# Nanobody Recognition of an *Emiliania huxleyi* Cystatin Domain-Containing Protein

The target is the cystatin domain-containing protein from *Emiliania huxleyi*, possibly one domain of a longer chain.

Target sequence: MPGGLRSLDPADARLAEVVAEVYQTQALERATQASGRNGMLTSRPTVVEAASQVVAGTNYFVKLRLASGEYAHARIYDHFGSVTLTAVQVAKSEADPLKYF

Starting nanobody, with both chains numbered sequentially: QVQLVESGGGLVQAGGSLRLSCAASGFTISTYATRWYRQAPGKEREWVAAIRRVGGSTYYADSVKGRFTISRDNAKNTVYLQMNSLKPEDTAVYYCNVERNVGIGTGEEYWGQGTQVTVSA

All structures here are computed models, and the effects on binding are estimates drawn from them that no experiment has tested.

## CDR2 and the Acidic Residues E17 and D78

The first mutant carries R35N+R52H+V54K+Y59W, and it is likely a poorer binder than the starting design, which remains the running best. In that design, the binder's R35 in CDR1 hydrogen-bonds to the backbone of target H79 and F80. In CDR2, R52 forms salt bridges with target E17 and D78, V54 packs against E21 and Q24, and Y59 packs on R14 and hydrogen-bonds to E17. The mutant has no reliable modeled pose, so its new contacts cannot be read. Histidine is mostly uncharged at neutral pH, so R52H may weaken the pairing with E17 and D78.

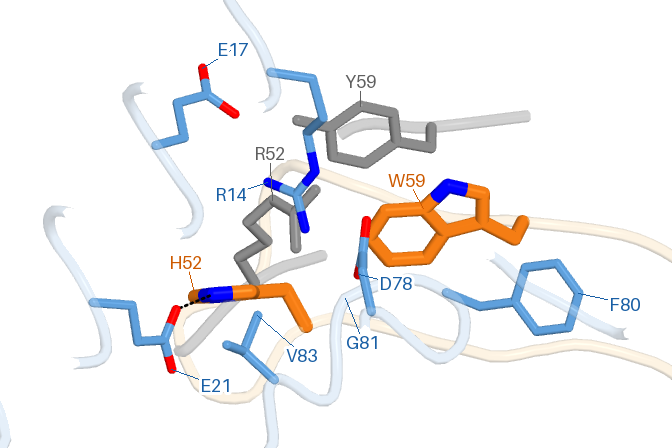
Close-up of R52H and Y59W, with the old side chains gray, the new ones orange and target residues, including R14, E17 and D78, blue. Each close-up shows one of several predicted models, with close polar atoms joined by dashes; a bond that most other predictions lack is treated as absent in the text.

If R35W+R52Y+Y59H+E99H is made instead, binding to the target is predicted to be poorer, and the running best is unchanged. R35, R52 and Y59 start from the contacts just described, while E99 in CDR3 hydrogen-bonds to target H79 and packs on S82. Again the model settles on no dependable arrangement. Tyrosine cannot supply the positive charge that R52 presents to E17 and D78, a plausible part of the loss, though four mutations change together.

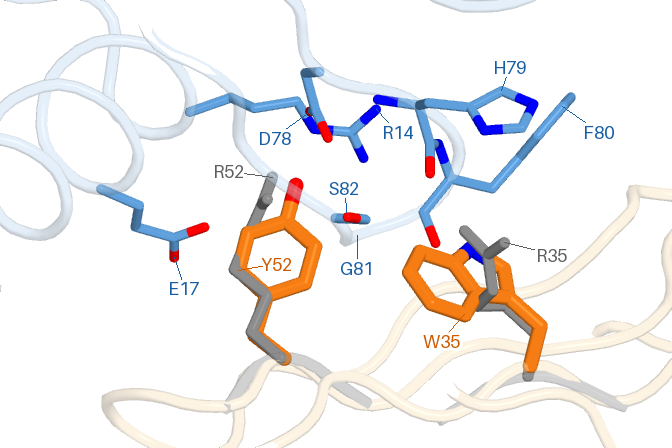
Close-up of R52Y and R35W, laid onto the earlier design's pose, with target residues including E17, D78, H79 and F80.

## From CDR1 Across to CDR3

In the A33N+G55T+E99Q+G105N variant, recognition of the target is predicted to be better, and all four mutations enter the running best. A33, in CDR1, only packs on target S82; N33 hydrogen-bonds to E21 and to the backbone of G81. In CDR2, G55 has no steady contact, whereas T55 hydrogen-bonds to E17 and packs on it. In CDR3, Q99 keeps the packing on S82 and exchanges the bond to H79 for one to the backbone of V83. G105, previously without steady contact, becomes N105, which bonds to the backbone of T86, packs on T86 and pairs backbone to backbone with L85. The gain probably reflects added polar side chains meeting polar partners, but the mutations are not separated.

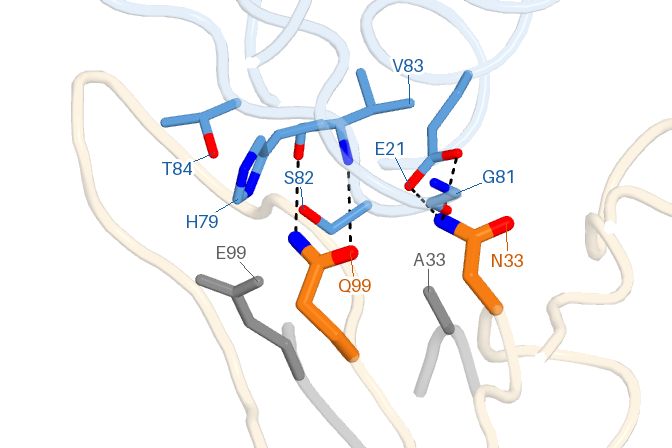
Close-up of E99Q and A33N, with target residues including E21, H79, S82 and V83.

Introducing R35S+V102E+N105S into the binder is expected to lower its affinity for the target by a large margin, so none of the three is kept. In the running best, R35 now packs on target G81 and S82 and hydrogen-bonds to S82, and N105 holds the L85 and T86 contacts just gained. V102 uses its backbone to hydrogen-bond to target R30. No trustworthy pose emerges for the mutant. Serine is much shorter than arginine and probably cannot replace R35's contacts. The contacts do not show whether V102E contributes, since a backbone bond does not directly require valine.

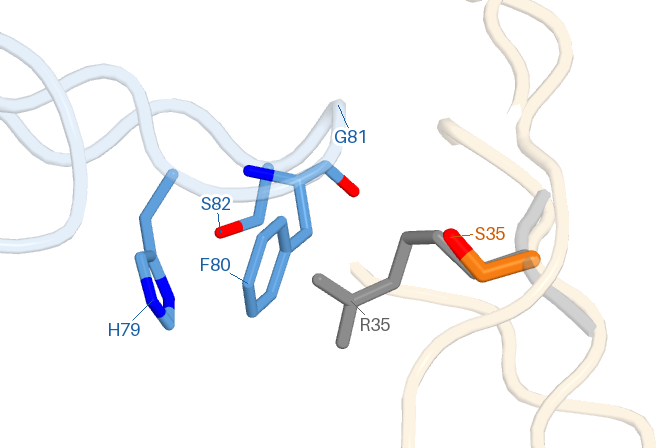
Close-up of R35S, laid onto the earlier design's pose, with target residues H79, F80, G81 and S82.

Computationally, the binder carrying V54L+I104V binds favorably compared with the running best, and both mutations are carried forward. L54 packs on the same target residues as V54 did: A20, E21 and Q24. In CDR3, I104 packs on A31, L85 and V88, while V104 packs on A31, L85 and T86. Both positions stay nonpolar, which likely suits the packing, yet the contacts barely change and do not fully explain the improvement. R35 also loses its packing on S82 in this model.

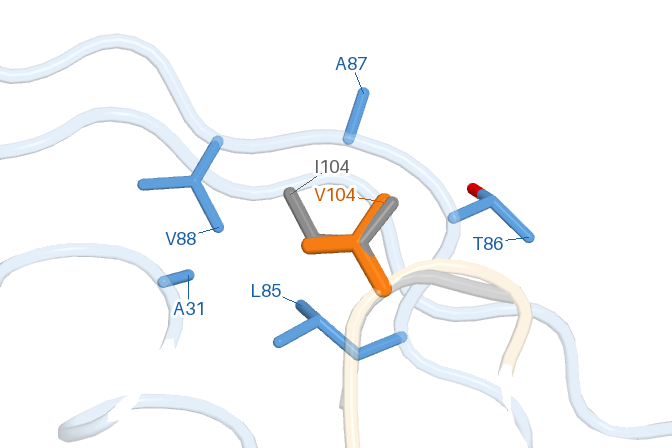
Close-up of I104V, with target residues A31, L85, T86, A87 and V88.

## CDR2 and the Tip of CDR3

The next mutant, R53Y+T55R+Y59W+V104Y, is likely a far poorer binder than the running best and is set aside. R53 in CDR2 packs on target E21 and hydrogen-bonds to Q24, T55 bonds to and packs on E17, Y59 touches R14 and E17, and V104 sits against A31, L85 and T86. None of the replacements can be placed with confidence. Tyrosine is far larger than valine, so V104Y may crowd the contact with A31, L85 and T86, although the other three mutations could matter as much.

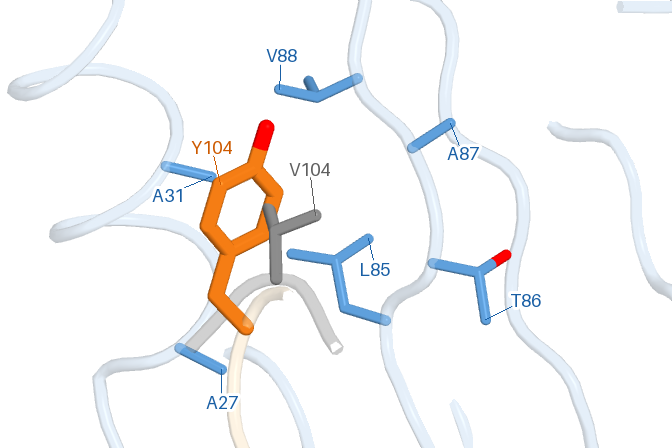
Close-up of V104Y, with target residues including A31, L85, T86 and V88.

If L54Q+T55K+N101L+V102M is made, binding to the target is likely to be far poorer, leaving the running best in place. L54 packs on A20, E21 and Q24, T55 contacts E17, and V102 holds R30 through its backbone. In CDR3, N101 packs on target T84 and L85, its side chain hydrogen-bonds to the backbone of L85, and its own backbone bonds to T25. The modeled mutant offers no readable interface. Leucine cannot make the side-chain hydrogen bond of N101, a likely cost. By charge alone, T55K would be expected to suit E17, so that mutation gives no obvious reason for the loss.

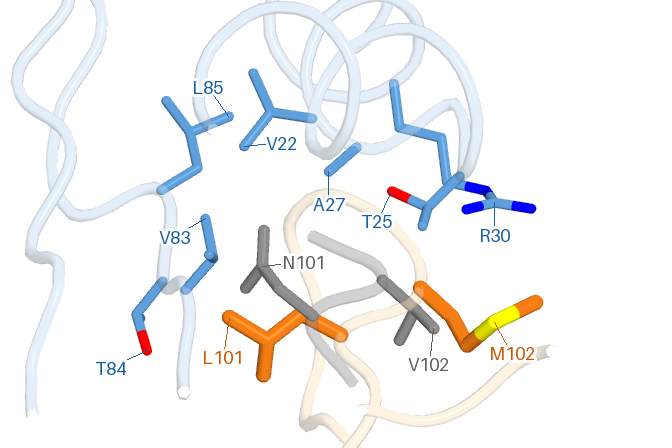
Close-up of N101L and V102M, laid onto the earlier design's pose, with target residues including T25, R30, T84 and L85.

In the Y59W+E108V+E109D variant, recognition of the target is predicted to be better, and the three mutations join the running best. Y59 packs on target R14 and hydrogen-bonds to E17; W59 keeps the packing and gives up the bond. Positions 108 and 109, late in CDR3, have no steady target contact before or after. Elsewhere, T55 loses its hydrogen bond to E17, while R35 regains packing on S82, R52 packs on V83 and R100 packs on T25. Tryptophan's larger aromatic surface may favor the contact with R14, but the roles of V108 and D109 remain unexplained.

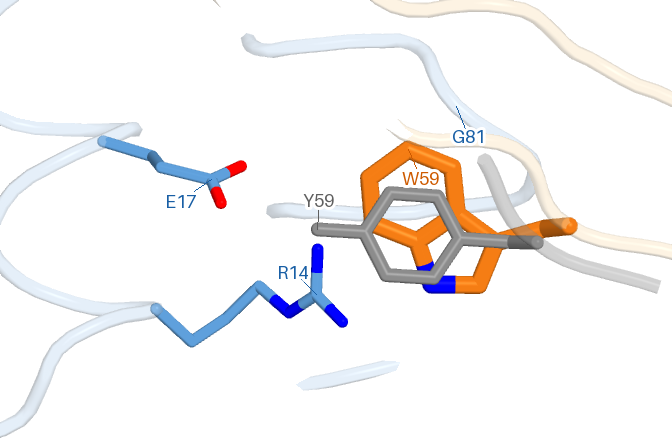
Close-up of Y59W, with target residues R14, E17 and G81.

## Arginines and Asparagine Around E21, S82 and L85

Introducing R35H+R53Y+T55R+V102Y is predicted to lower the binder's affinity for the target greatly, and the running best is retained. There, R35 bonds to and packs on S82; R53 packs on E21, forms a salt bridge with it and hydrogen-bonds to Q24; T55 packs on E17; and V102 reaches R30 through its backbone. The replacements have no well-defined modeled positions. R53Y removes the positive charge facing E21, which probably hurts, but its share of the loss cannot be isolated.

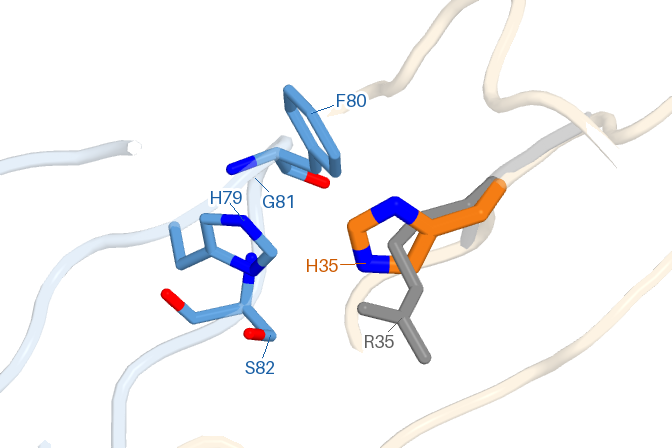
Close-up of R35H, laid onto the earlier design's pose, with target residues H79, F80, G81 and S82.

Computationally, the binder carrying S57Q+R100H+N101Y+V104M binds very unfavorably compared with the running best, so it is not adopted. In the running best, S57 in CDR2 hydrogen-bonds to target E17, R100 packs on T25, N101 contacts T25, T84 and L85, and V104 packs on A31, L85 and T86. The mutant's pose is too uncertain to show what replaces these contacts. Tyrosine is much bulkier than asparagine and lacks its amide, so N101Y is a plausible contributor among four.

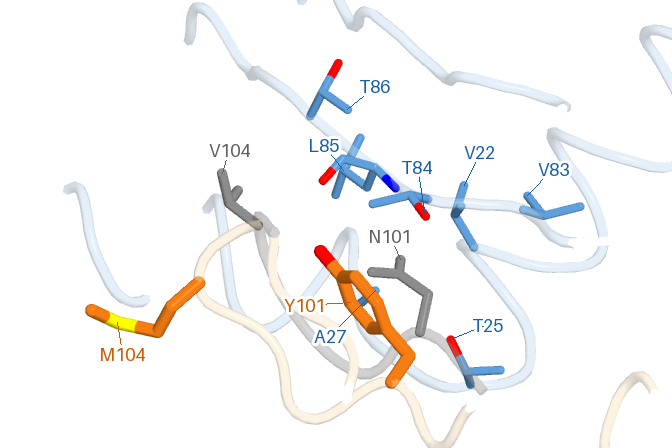
Close-up of N101Y and V104M, laid onto the earlier design's pose, with target residues including T25, T84, L85 and T86.

## The CDR3 Loop Over A27 and L85

The T31I+G103M mutant is likely a much poorer binder than the running best, which does not change. T31 in CDR1 has no steady target contact, and G103 in CDR3 only grazes target A27 and L85. Neither new side chain has a reliable modeled placement. Methionine adds a long side chain where glycine has none, so crowding near A27 and L85 is a reasonable suspicion, with T31I still a possible contributor.

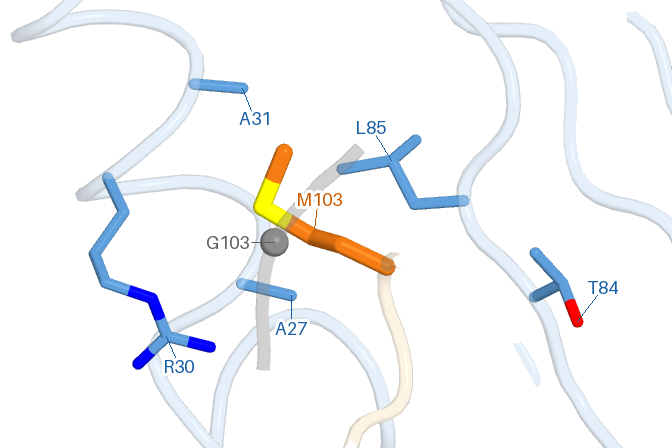
Close-up of G103M, with target residues A27, R30, A31, T84 and L85.

If G103M+T106R is made, binding to the target is predicted to be far poorer, and neither mutation is kept. G103 makes the same slight contact with A27 and L85, while T106 has no steady contact with the target. The model once more fails to resolve the interface. G103M now appears with a different partner and a similar result, which adds to the suspicion about its bulk without isolating it from T106R.

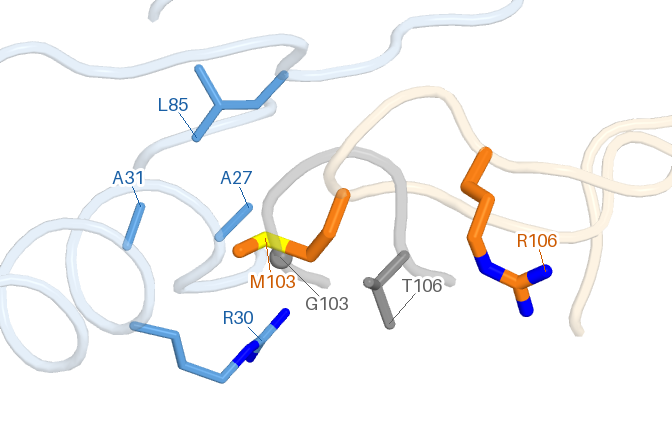
Close-up of G103M and T106R, with target residues A27, R30, A31 and L85.

In the R35N+R52Y+N101L variant, recognition of the target is predicted to be much poorer, and the running best stands. The original R35 contacts S82, R52 pairs with E17 and D78 and packs on V83, and N101 spans T25, T84 and L85. None of these contacts can be confirmed in the mutant. R52Y removes a positive charge beside two acidic target residues, probably a real cost, but the three effects remain entangled.

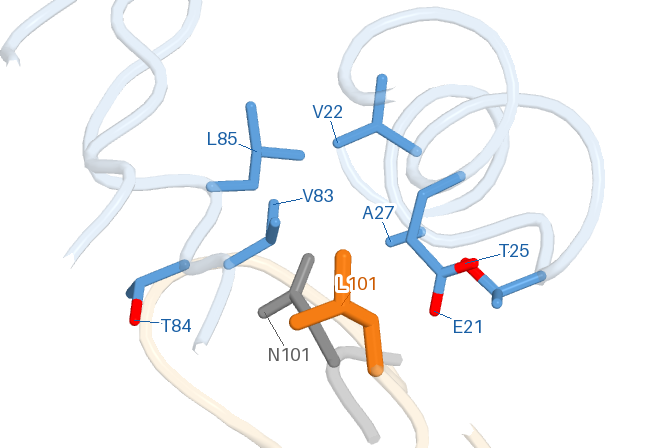
Close-up of N101L, with target residues including T25, T84 and L85.

Introducing N33H+N101I+V102Q is expected to reduce the binder's affinity for the target sharply, so the running best is kept. N33 hydrogen-bonds to E21, N101 contacts T25, T84 and L85, and V102 bonds through its backbone to R30. The mutant yields no settled arrangement. Isoleucine has no polar side-chain group to replace N101's bond to the L85 backbone, which may explain part of the drop.

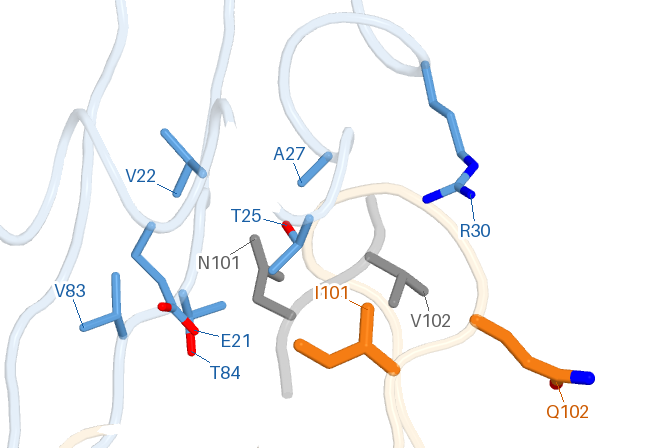
Close-up of N101I and V102Q, laid onto the earlier design's pose, with target residues including T25, R30 and T84.

Computationally, the binder carrying L54I+R100K+G103N+V104I binds far less favorably than the running best, and all four mutations are dropped. L54 packs on A20, E21 and Q24, R100 on T25, and V104 on A31, L85 and T86, while G103 lightly touches A27 and L85. No clear pose is available for comparison. Three of the mutations preserve the general character of the side chain, so G103N, which adds bulk and polarity at a glycine, is a candidate cause but not a proven one.

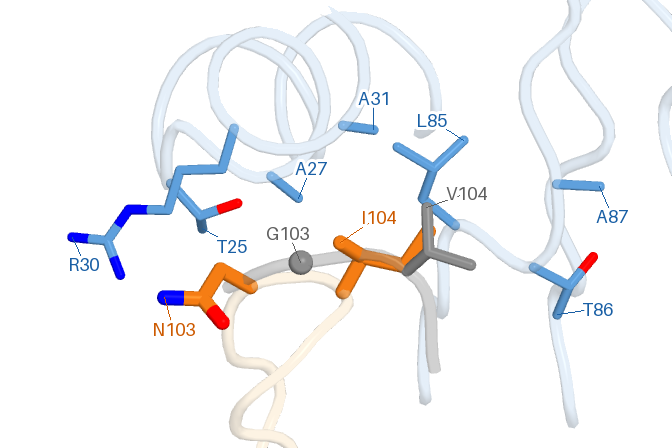
Close-up of V104I and G103N, with target residues including A27, A31, L85 and T86.

## CDR2 Facing E21 and CDR1 Facing S82

The R53F+L54V+W59Y+N105G mutant is likely a poorer binder than the running best, which remains in place. Here the modeled contacts can be compared. F53 packs on E21 and T25 but loses R53's salt bridge with E21 and hydrogen bond to Q24. V54 no longer reaches A20. Y59 regains a bond to E17 while still packing on R14, and G105 keeps only the backbone pairing with L85, losing both T86 contacts. Some polar contacts appear elsewhere, including T55 to E17 and Q99 to S82, but R35 loses its bond to S82. Losing the charge at R53 probably outweighs some of these gains.

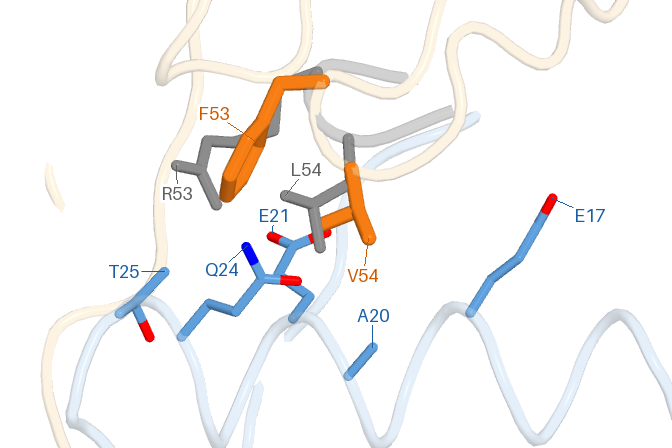
Close-up of L54V and R53F, with target residues E17, A20, E21, Q24 and T25.

If R35T+R53K is made, binding to the target is likely to be far poorer, and the mutant is rejected. R35 bonds to and packs on S82, while R53 contacts E21 and Q24. The replacements have no dependable modeled pose. Lysine retains the positive charge at position 53, so charge loss there cannot account for the result; the much shorter T35 may fail to replace the S82 contacts.

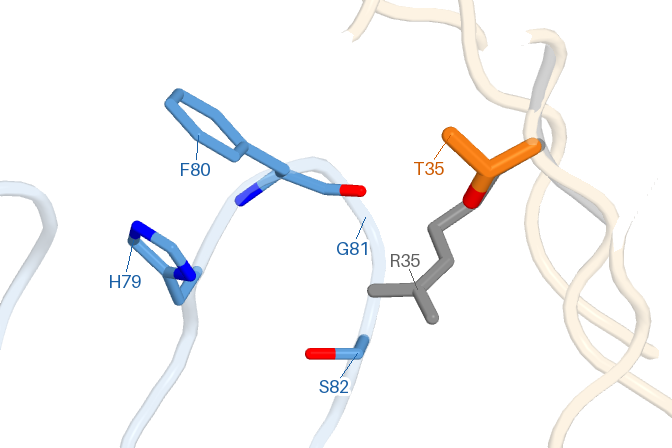
Close-up of R35T, laid onto the earlier design's pose, with target residues H79, F80, G81 and S82.

## The Final Complex

The overall best is the mutant that introduced Y59W+E108V+E109D, which also carries A33N, V54L, G55T, E99Q, I104V and G105N. It is predicted to bind far better than the starting design, with moderate confidence in its modeled interface.

Final nanobody: QVQLVESGGGLVQAGGSLRLSCAASGFTISTYNTRWYRQAPGKEREWVAAIRRLTGSTWYADSVKGRFTISRDNAKNTVYLQMNSLKPEDTAVYYCNVQRNVGVNTGVDYWGQGTQVTVSA

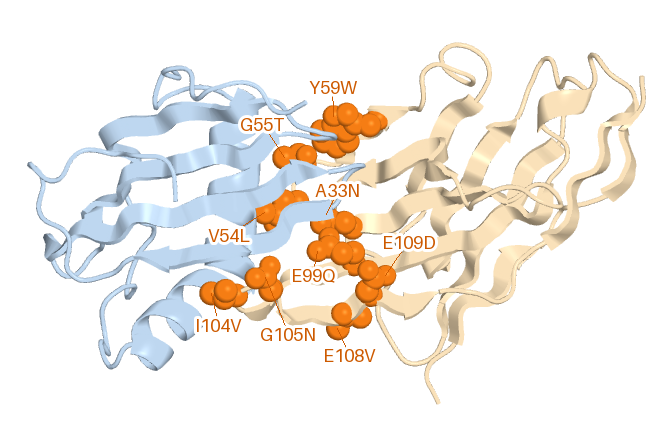
The whole final complex, with the target pale blue, the binder pale orange and the side chains that differ from the start shown as orange spheres.

## What This Target Wants From a Binder

The predictions favor positive charge in CDR2 facing the target's acidic residues. R52 pairs with E17 and D78, and R53 pairs with E21; every mutant that replaces either one scores worse, though always alongside other mutations. Because R53K also fares poorly in company, charge alone may not be enough. Beside them, a nonpolar L54 suits A20, E21 and Q24, and T55 is preferred to the glycine it replaced. W59 packs on R14, but its appearance in both favored and disfavored mutants shows that it cannot rescue a poor combination.

In CDR1, N33 offers a polar contact to E21, and R35 is best left alone: asparagine, tryptophan, serine, histidine and threonine all appear only in disfavored mutants. In CDR3, the predictions favor polar side chains at Q99, N101 and N105, which reach the backbone of V83, L85 and T86 respectively, and a compact nonpolar V104 against A31, L85 and T86. Keeping G103 also looks prudent, since both methionine and asparagine there accompany large predicted losses.

The main things to avoid are therefore losing the arginines at 35, 52 and 53, replacing N101 with a nonpolar or bulky side chain, and adding a side chain at G103. V102 is also safer unchanged, although its backbone contact with R30 does not explain why. These remain patterns from combined mutations, best treated as hypotheses for single-mutation tests.